Student: Which surface of the target does this nanobody cover?

Tutor: The target is a putative zinc-binding protein from an uncultured Methanospirillum species, possibly just one domain of it. The nanobody spans parts of its helices, a strand and several loops, including a cysteine-rich tail. All structures and binding effects here come from computation, and none from measurement.

Student: These are the sequences, each numbered sequentially rather than by an antibody scheme.

Target: MMAEQPLCSCAGGDASRIIFPCGGQANTGQISNRVAIQLEEEGYGKFSCTTLLISSEDLVKKAASMDAVIAIDGCDKACARKIAEMVGVPVYQHIMIPDLGVEKKTGDRSFTQEEVESIASAAWKGERILSASQKGSTCSFQGCRCTRE

Starting nanobody: QVQLVESGGGLVQPGGSLRLSCAASGFTLRIAAMAWFRQAPGKEREGVSWLVIASGRTTYVDSVKDRFTISRHNANNTVYLQMNMLKPEDTAIYYCAAVATRDDDDYITPKEYWGQGTQVTVSS

Here is the predicted structure of the unmutated complex.
């Protein structure tokens, strides 16, 4: 098995993860917060306050050093991603909840646990991982490429 | 010393079934998720099935939905992939993977572990 095998081992690869949800007022914004909480409970990444990126140099420095910054947005304005980018924090995975089949509803903030779980599952599956330009490392649970090395 | 050991691969006819096993041992960190991936000749490795340990939630790639079932023995860190209605396009090396986590105050550091793989060949 050792010679010529696929070399798909990501042994020792750490991918420190921090999650910034948009927290907007519509249903999908509320889902973004619940997904971040659930992903933290599941061990996917640490839920963090997106707006604190504007006022905390310590958080910006920490987030910029992460292997995987996850932004979760409830609408096409992409506020969580934009806030991260504005302060120099690259985004590794960008989940746009409406693109995953949960319709934004401005007059109805209700949502179901099934909706939250569908978005959390998309994160674990590695959906919406951005191009490799910010990711010299290819090792992630979903997106771990079999490198030749 | 962390180990993931797959077993249960082999040669099977189209329409047949196999059950893969993955025994996880040596982990000192909490295992957050376990998954099966596969790599067919000439293709990139793709995710097949995921099991989130804390919630028990399972997820599948569309091409295997309703044919494959990931499950876990609660008393140990062994996961299974029951593969039914196998097709020639399911032919691949199947890898078990696990994410174990260290939860620091400000971030979670998942650490990924991979098994050596087990060959599944679906052929008449």
């Amino acid at each position: 098995m050792m010679a010529e095998q696929p070399l798909c081992s990501c042994a020792g690869g750490d991918a420190s993860r921090i999650i910034f949800p948009c927290g907007g007022q519509a249903n999908t914004g509320q889902i973004s917060n619940r997904v971040a909480i659930q992903l933290e409970e599941e061990g996917y990444g640490k839920f963090s306050c997106t707006t604190l990126l504007i006022s905390s140099e310590d958080l910006v420095k920490k987030a910029a050093s992460m292997d995987a910054v996850i932004a979760i947005d409830g609408c096409d304005k992409a506020c969580a991603r934009k806030i991260a980018e504005m302060v120099g924090v690259p985004v590794y995975q960008h989940i746009m909840i409406p693109d995953l089949g949960v319709e934004k509803k401005t007059g109805d903030r209700s949502f179901t646990q099934e909706e939250v779980e569908s978005i959390a599952s998309a994160a674990w599956k590695g959906e919406r991982i951005l191009s490799a330009s910010q990711k010299g490392s290819t090792c992630s649970f979903q997106g771990c490429r079999c490198t030749r090395e | 010393q962390v180990q993931l050991v797959e077993s249960g691969g082999g040669l099977v006819q189209p329409g047949g079934s196999l059950r893969l096993s993955c025994a996880a041992s040596g982990f000192t960190l909490r295992i957050a998720a376990m998954a099966w991936f596969r790599q067919a000749p000439g293709k990139e490795r793709e995710g097949v099935s995921w099991l989130v340990i804390a919630s028990g939630r399972t997820t599948y790639v569309d091409s295997v939905k309703d044919r494959f079932t990931i499950s876990r023995h609660n008393a140990n860190n062994t996961v299974y992939l029951q593969m039914n209605m196998l097709k020639p396009e399911d032919t691949a090396i199947y890898y078990c993977a696990a994410v174990a986590t260290r939860d620091d105050d400000d971030y979670i550091t998942p650490k990924e572990y991979w098994g050596q793989g087990t060959q599944v060949t679906v052929s008449s």

Each round tests a substitution in the incumbent, the best design so far. What does the binder's Val99 to Met do?

Tutor: Val99, in CDR3, rests against the target's Phe141. The substitution is predicted to be neutral, so the starting design remains the incumbent. Methionine also reaches the target's Trp124, without apparent benefit.

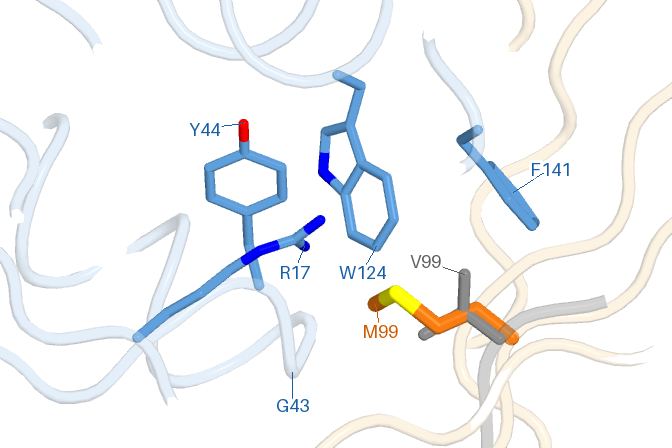
Val99 to Met near the target's Trp124 and Phe141, with the old side chain gray, the new one orange and target residues blue. Only one of the repeated predictions is pictured each time, with dashes for its possible hydrogen bonds; the text follows the consensus of the predictions, so the two can differ.

Student: What about Tyr107 to Arg?

Tutor: This CDR3 tyrosine lies against the target's Ser16 and Met66. The variant is expected to be a weaker binder. Arginine keeps only Met66, and a flexible, charged chain probably covers this patch less well than a ring.

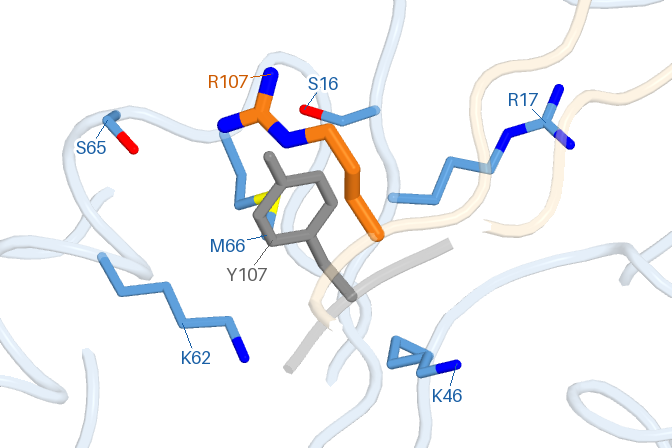
Tyr107 to Arg near the target's Ser16 and Met66.

Student: And Thr109 to Val?

Tutor: Thr109, also in CDR3, only grazes the target's Ser16. Predicted binding is about the same. Valine brushes Ala15 instead, so the hydroxyl seems dispensable.

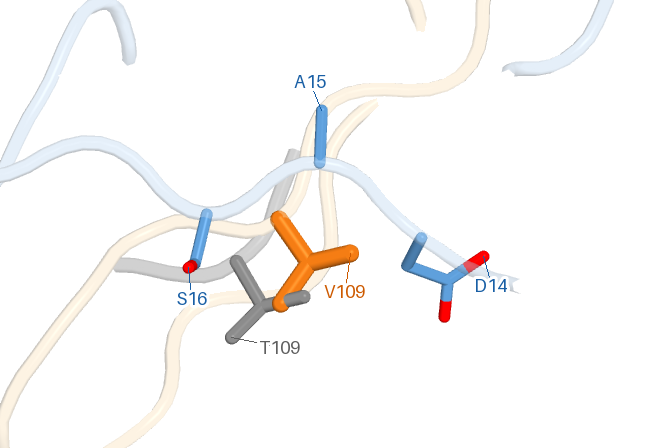
Thr109 to Val near the target's Ala15 and Ser16.

Student: How does Ala35 to Ser fare in CDR1?

Tutor: Ala35 touches the target's Phe141. This one is predicted to be neutral. Serine, still small, keeps the contact, and a new salt bridge from the binder's Lys111 to the target's Asp14 brings no net gain.

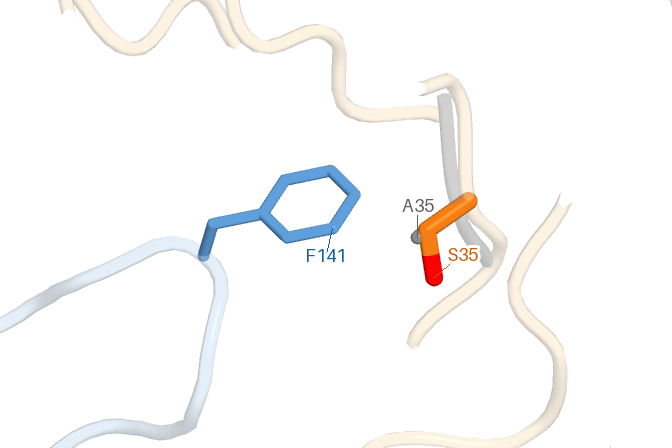
Ala35 to Ser beside the target's Phe141.

Student: What happens with Arg57 to Trp in CDR2?

Tutor: Arg57 forms a salt bridge with the target's Glu42, lies against Glu117 and hydrogen-bonds to Ser121. With tryptophan, the nanobody is predicted to bind worse. The Glu117 and Ser121 contacts survive, but the salt bridge goes, suggesting that this acidic patch favors a positive charge.

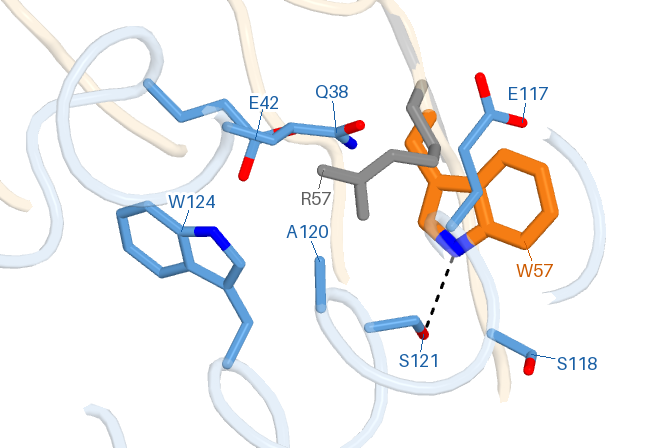
Arg57 to Trp near the target's Glu42, Glu117 and Ser121.

Student: And Arg57 to Gln?

Tutor: Starting from the same arginine contacts, this is predicted to be strongly deleterious. No reliable bound arrangement emerges, so the reason is uncertain. Both replacements lack the charge, and glutamine may also offer too little surface to compensate.

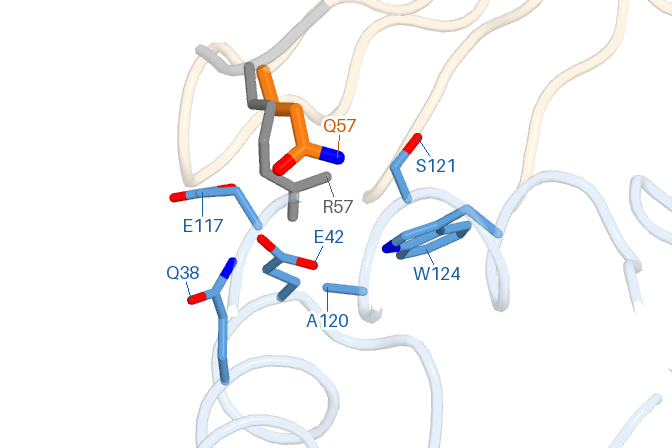
Arg57 to Gln, with the target's Glu42, Glu117 and Ser121.

Student: What does Ala33 to Val do?

Tutor: Ala33, in CDR1, meets the target's Trp124. A weaker binder is expected. Valine touches both Trp124 and Phe141, but the binder's Val52 loses Trp124, so the branched side chain may crowd its neighbor.

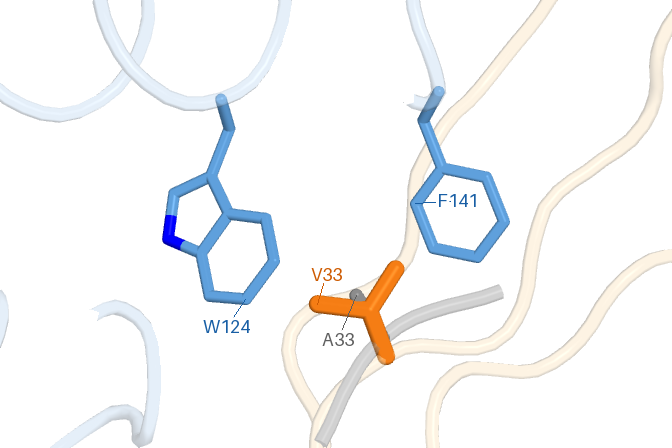
Ala33 to Val near the target's Trp124 and Phe141.

Student: How about Thr59 to Tyr?

Tutor: Thr59, in CDR2, sits against the target's Ser121 and Lys125. The variant is predicted to bind far worse. Tyrosine trades Lys125 for Trp124, while the binder's Arg57 loses its hydrogen bond to Ser121 and gains a salt bridge with Glu117. The ring is probably too bulky against this helix.

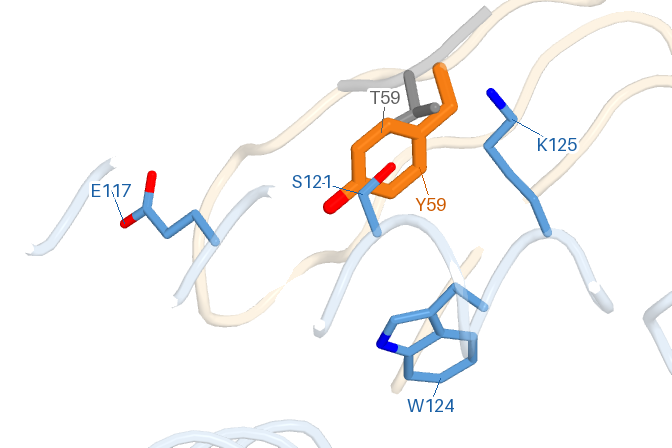
Thr59 to Tyr near the target's Ser121, Trp124 and Lys125.

Student: And Thr101 to Leu in CDR3?

Tutor: Thr101 makes only glancing contact with the target's Gly43. Leucine is expected to give a much weaker binder. It presses on Gly43, and the nanobody shifts. Despite some new contacts, the binder's Asp103 and Asp104 lose the target's Lys46, and Asp106 loses its packing against Lys62. There seems to be little spare room here.

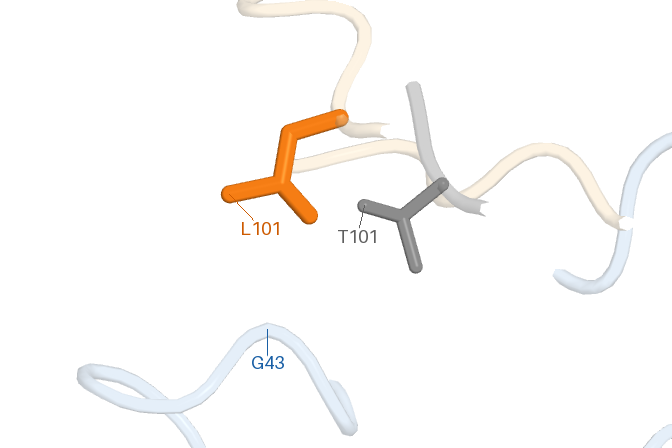
Thr101 to Leu beside the target's Gly43.

Student: What about Ile108 to Asp?

Tutor: Ile108, in CDR3, hydrogen-bonds backbone to backbone with the target's Arg17 and nestles against Gly43 through Lys46. The substitution is predicted to be deleterious. Aspartate finds no lasting contact, the nanobody moves, and the same links to Lys46 and Lys62 disappear. The hydrophobic side chain likely anchors the loop.

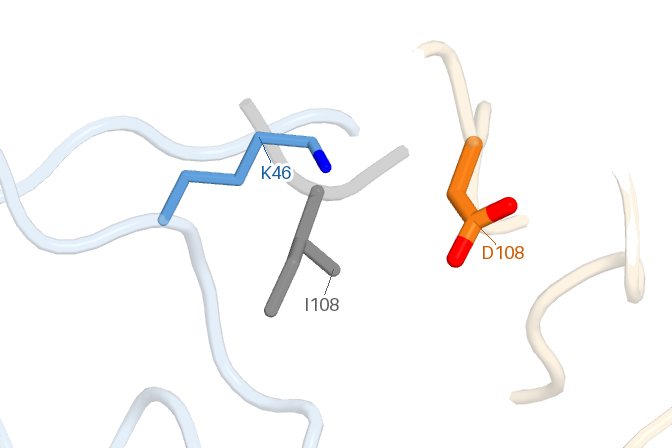
Ile108 to Asp near the target's Lys46, with the old binder overlaid on the new model.

Student: How does Ala97 to Phe turn out?

Tutor: Ala97, at the base of CDR3, touches the target's Phe141. The variant is predicted to bind worse. The new ring meets Cys139 instead, the binder repositions, and its Ala35 and Phe37 lose Phe141. Presumably the ring takes up space that the target's own phenylalanine needs.

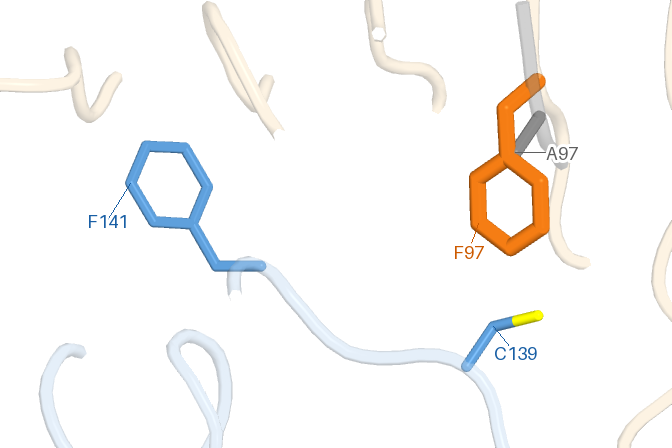
Ala97 to Phe near the target's Cys139 and Phe141.

Student: And Val52 to Gly?

Tutor: Val52, in CDR2, contacts the target's Glu42 and Trp124. The predicted effect is severely deleterious, and no trustworthy complex emerges. Removing the side chain plausibly leaves a gap beside Trp124 and loosens the loop.

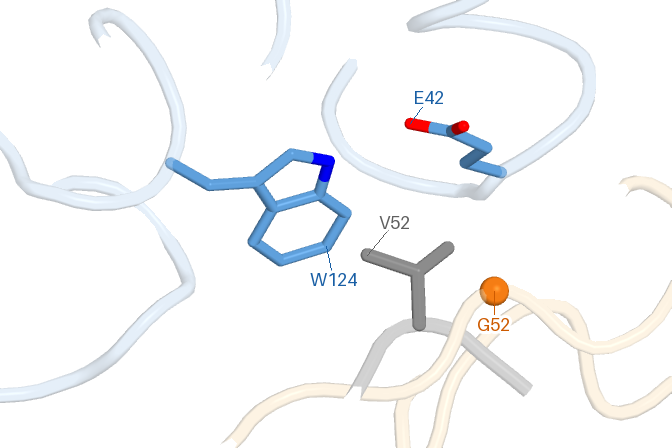
Val52 to Gly, with the target's Glu42 and Trp124.

Student: What of Ala98 to Gly?

Tutor: Ala98, in CDR3, just skims the target's Phe141. Little change in binding is expected. Glycine skims it too, so this methyl group seems to contribute little.

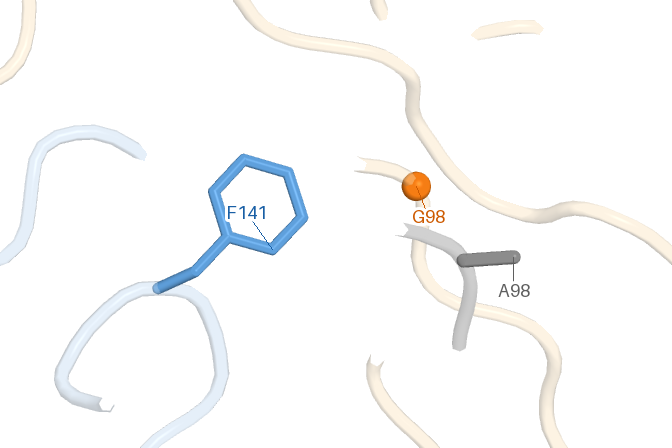
Ala98 to Gly near the target's Phe141.

Student: And Asp105 to Tyr?

Tutor: This CDR3 aspartate hardly reaches the target's Lys46. The substitution is predicted to be neutral, leaving the starting design as incumbent. Tyrosine is equally peripheral, which may explain why such different chemistry is tolerated.

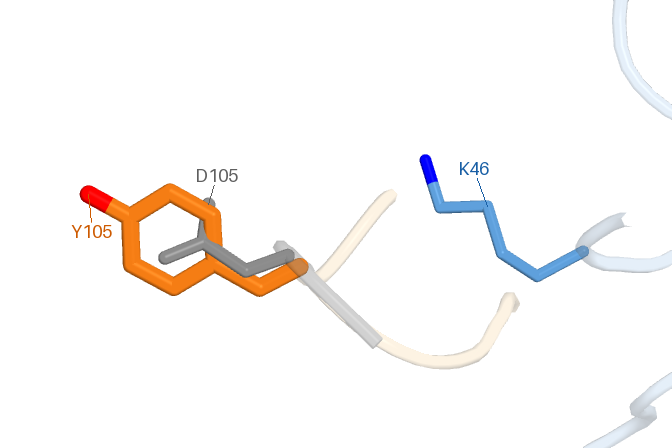
Asp105 to Tyr near the target's Lys46.

Student: What does Val52 to Ile do?

Tutor: Again the valine starts against the target's Glu42 and Trp124. This variant is expected to be a stronger binder and becomes the incumbent. Isoleucine keeps the same partners, and its extra carbon probably fills the space more snugly, consistent with the loss predicted for glycine.

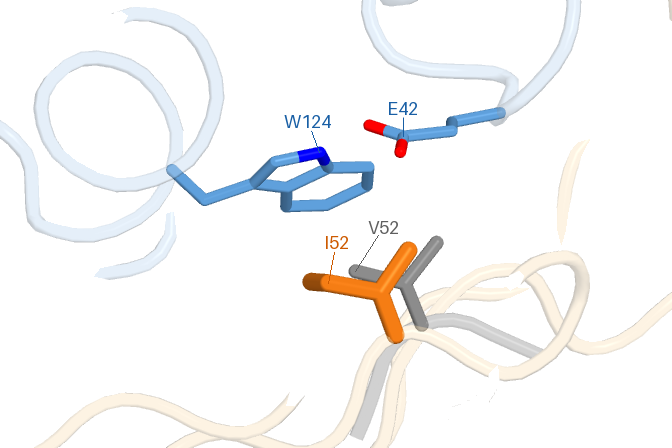
Val52 to Ile beside the target's Glu42 and Trp124.

Student: With Ile52 carried forward, what about Glu112 to Asp?

Tutor: In this incumbent, Glu112 of CDR3 touches the target's Cys10 and Phe141 and hydrogen-bonds to the backbone of Gly143. The nanobody is predicted to bind about as well, so glutamate stays. Aspartate meets Cys139 and Ser140, bonding to the latter's backbone. The tail can apparently accommodate either acid.

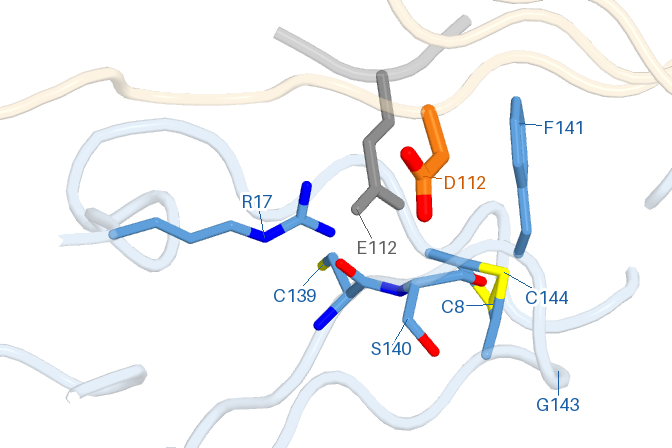
Glu112 to Asp near the target's Cys139, Ser140, Phe141 and Gly143.

Student: And Pro110 to Ala?

Tutor: Pro110, in CDR3, leans on the target's Ala15 and Arg17. The substitution is predicted to be beneficial and joins Ile52 in the incumbent. Alanine forms a backbone-to-backbone hydrogen bond with Ala15, likely because it has the amide hydrogen that proline lacks. Elsewhere, the binder's Glu44 gains a salt bridge with the target's Arg145, while Asp104 loses its backbone bond to Lys46.

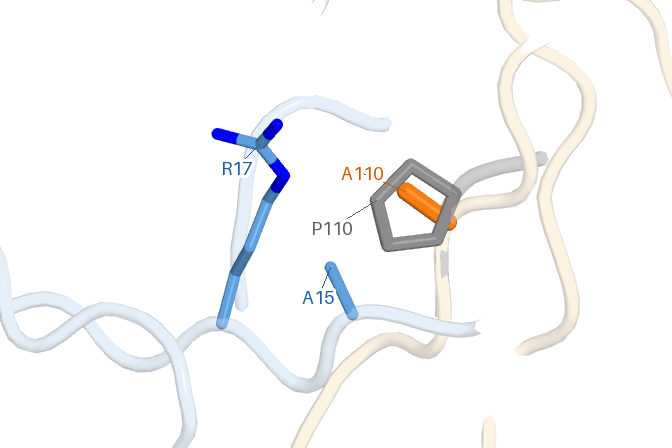
Pro110 to Ala near the target's Ala15 and Arg17.

Student: Which design comes out best overall?

Tutor: The one carrying Val52 to Ile and Pro110 to Ala. It is predicted to bind far better than the start, with a confidently modelled interface.

Final nanobody: QVQLVESGGGLVQPGGSLRLSCAASGFTLRIAAMAWFRQAPGKEREGVSWLIIASGRTTYVDSVKDRFTISRHNANNTVYLQMNMLKPEDTAIYYCAAVATRDDDDYITAKEYWGQGTQVTVSS

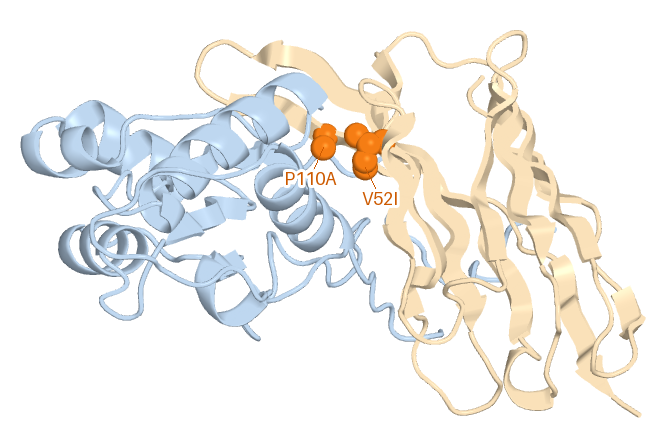
The final complex, with the target pale blue, the binder pale orange and the side chains that differ from the start as orange spheres.

Student: So what does this target want from a binder?

Tutor: The predictions favor a close fit around the target's Trp124 and Phe141. That means small residues at binder positions 33, 35 and 97, alongside Phe37 and Trp50, and isoleucine at 52. They favor arginine at 57 for the target's Glu42. In CDR3, they favor tyrosine at 107, hydrophobic Ile108 and a free backbone amide at 110 to pair with the target's strand, with Asp103 and Asp106 facing the target's Lys46 and Lys62.

Positions 98, 99, 105, 109 and 112 tolerate the substitutions tried, without predicted gain. The changes to avoid are extra bulk at 33, 59, 97 or 101, glycine at 52, loss of the charge at 57, and the charged replacements tried at 107 and 108.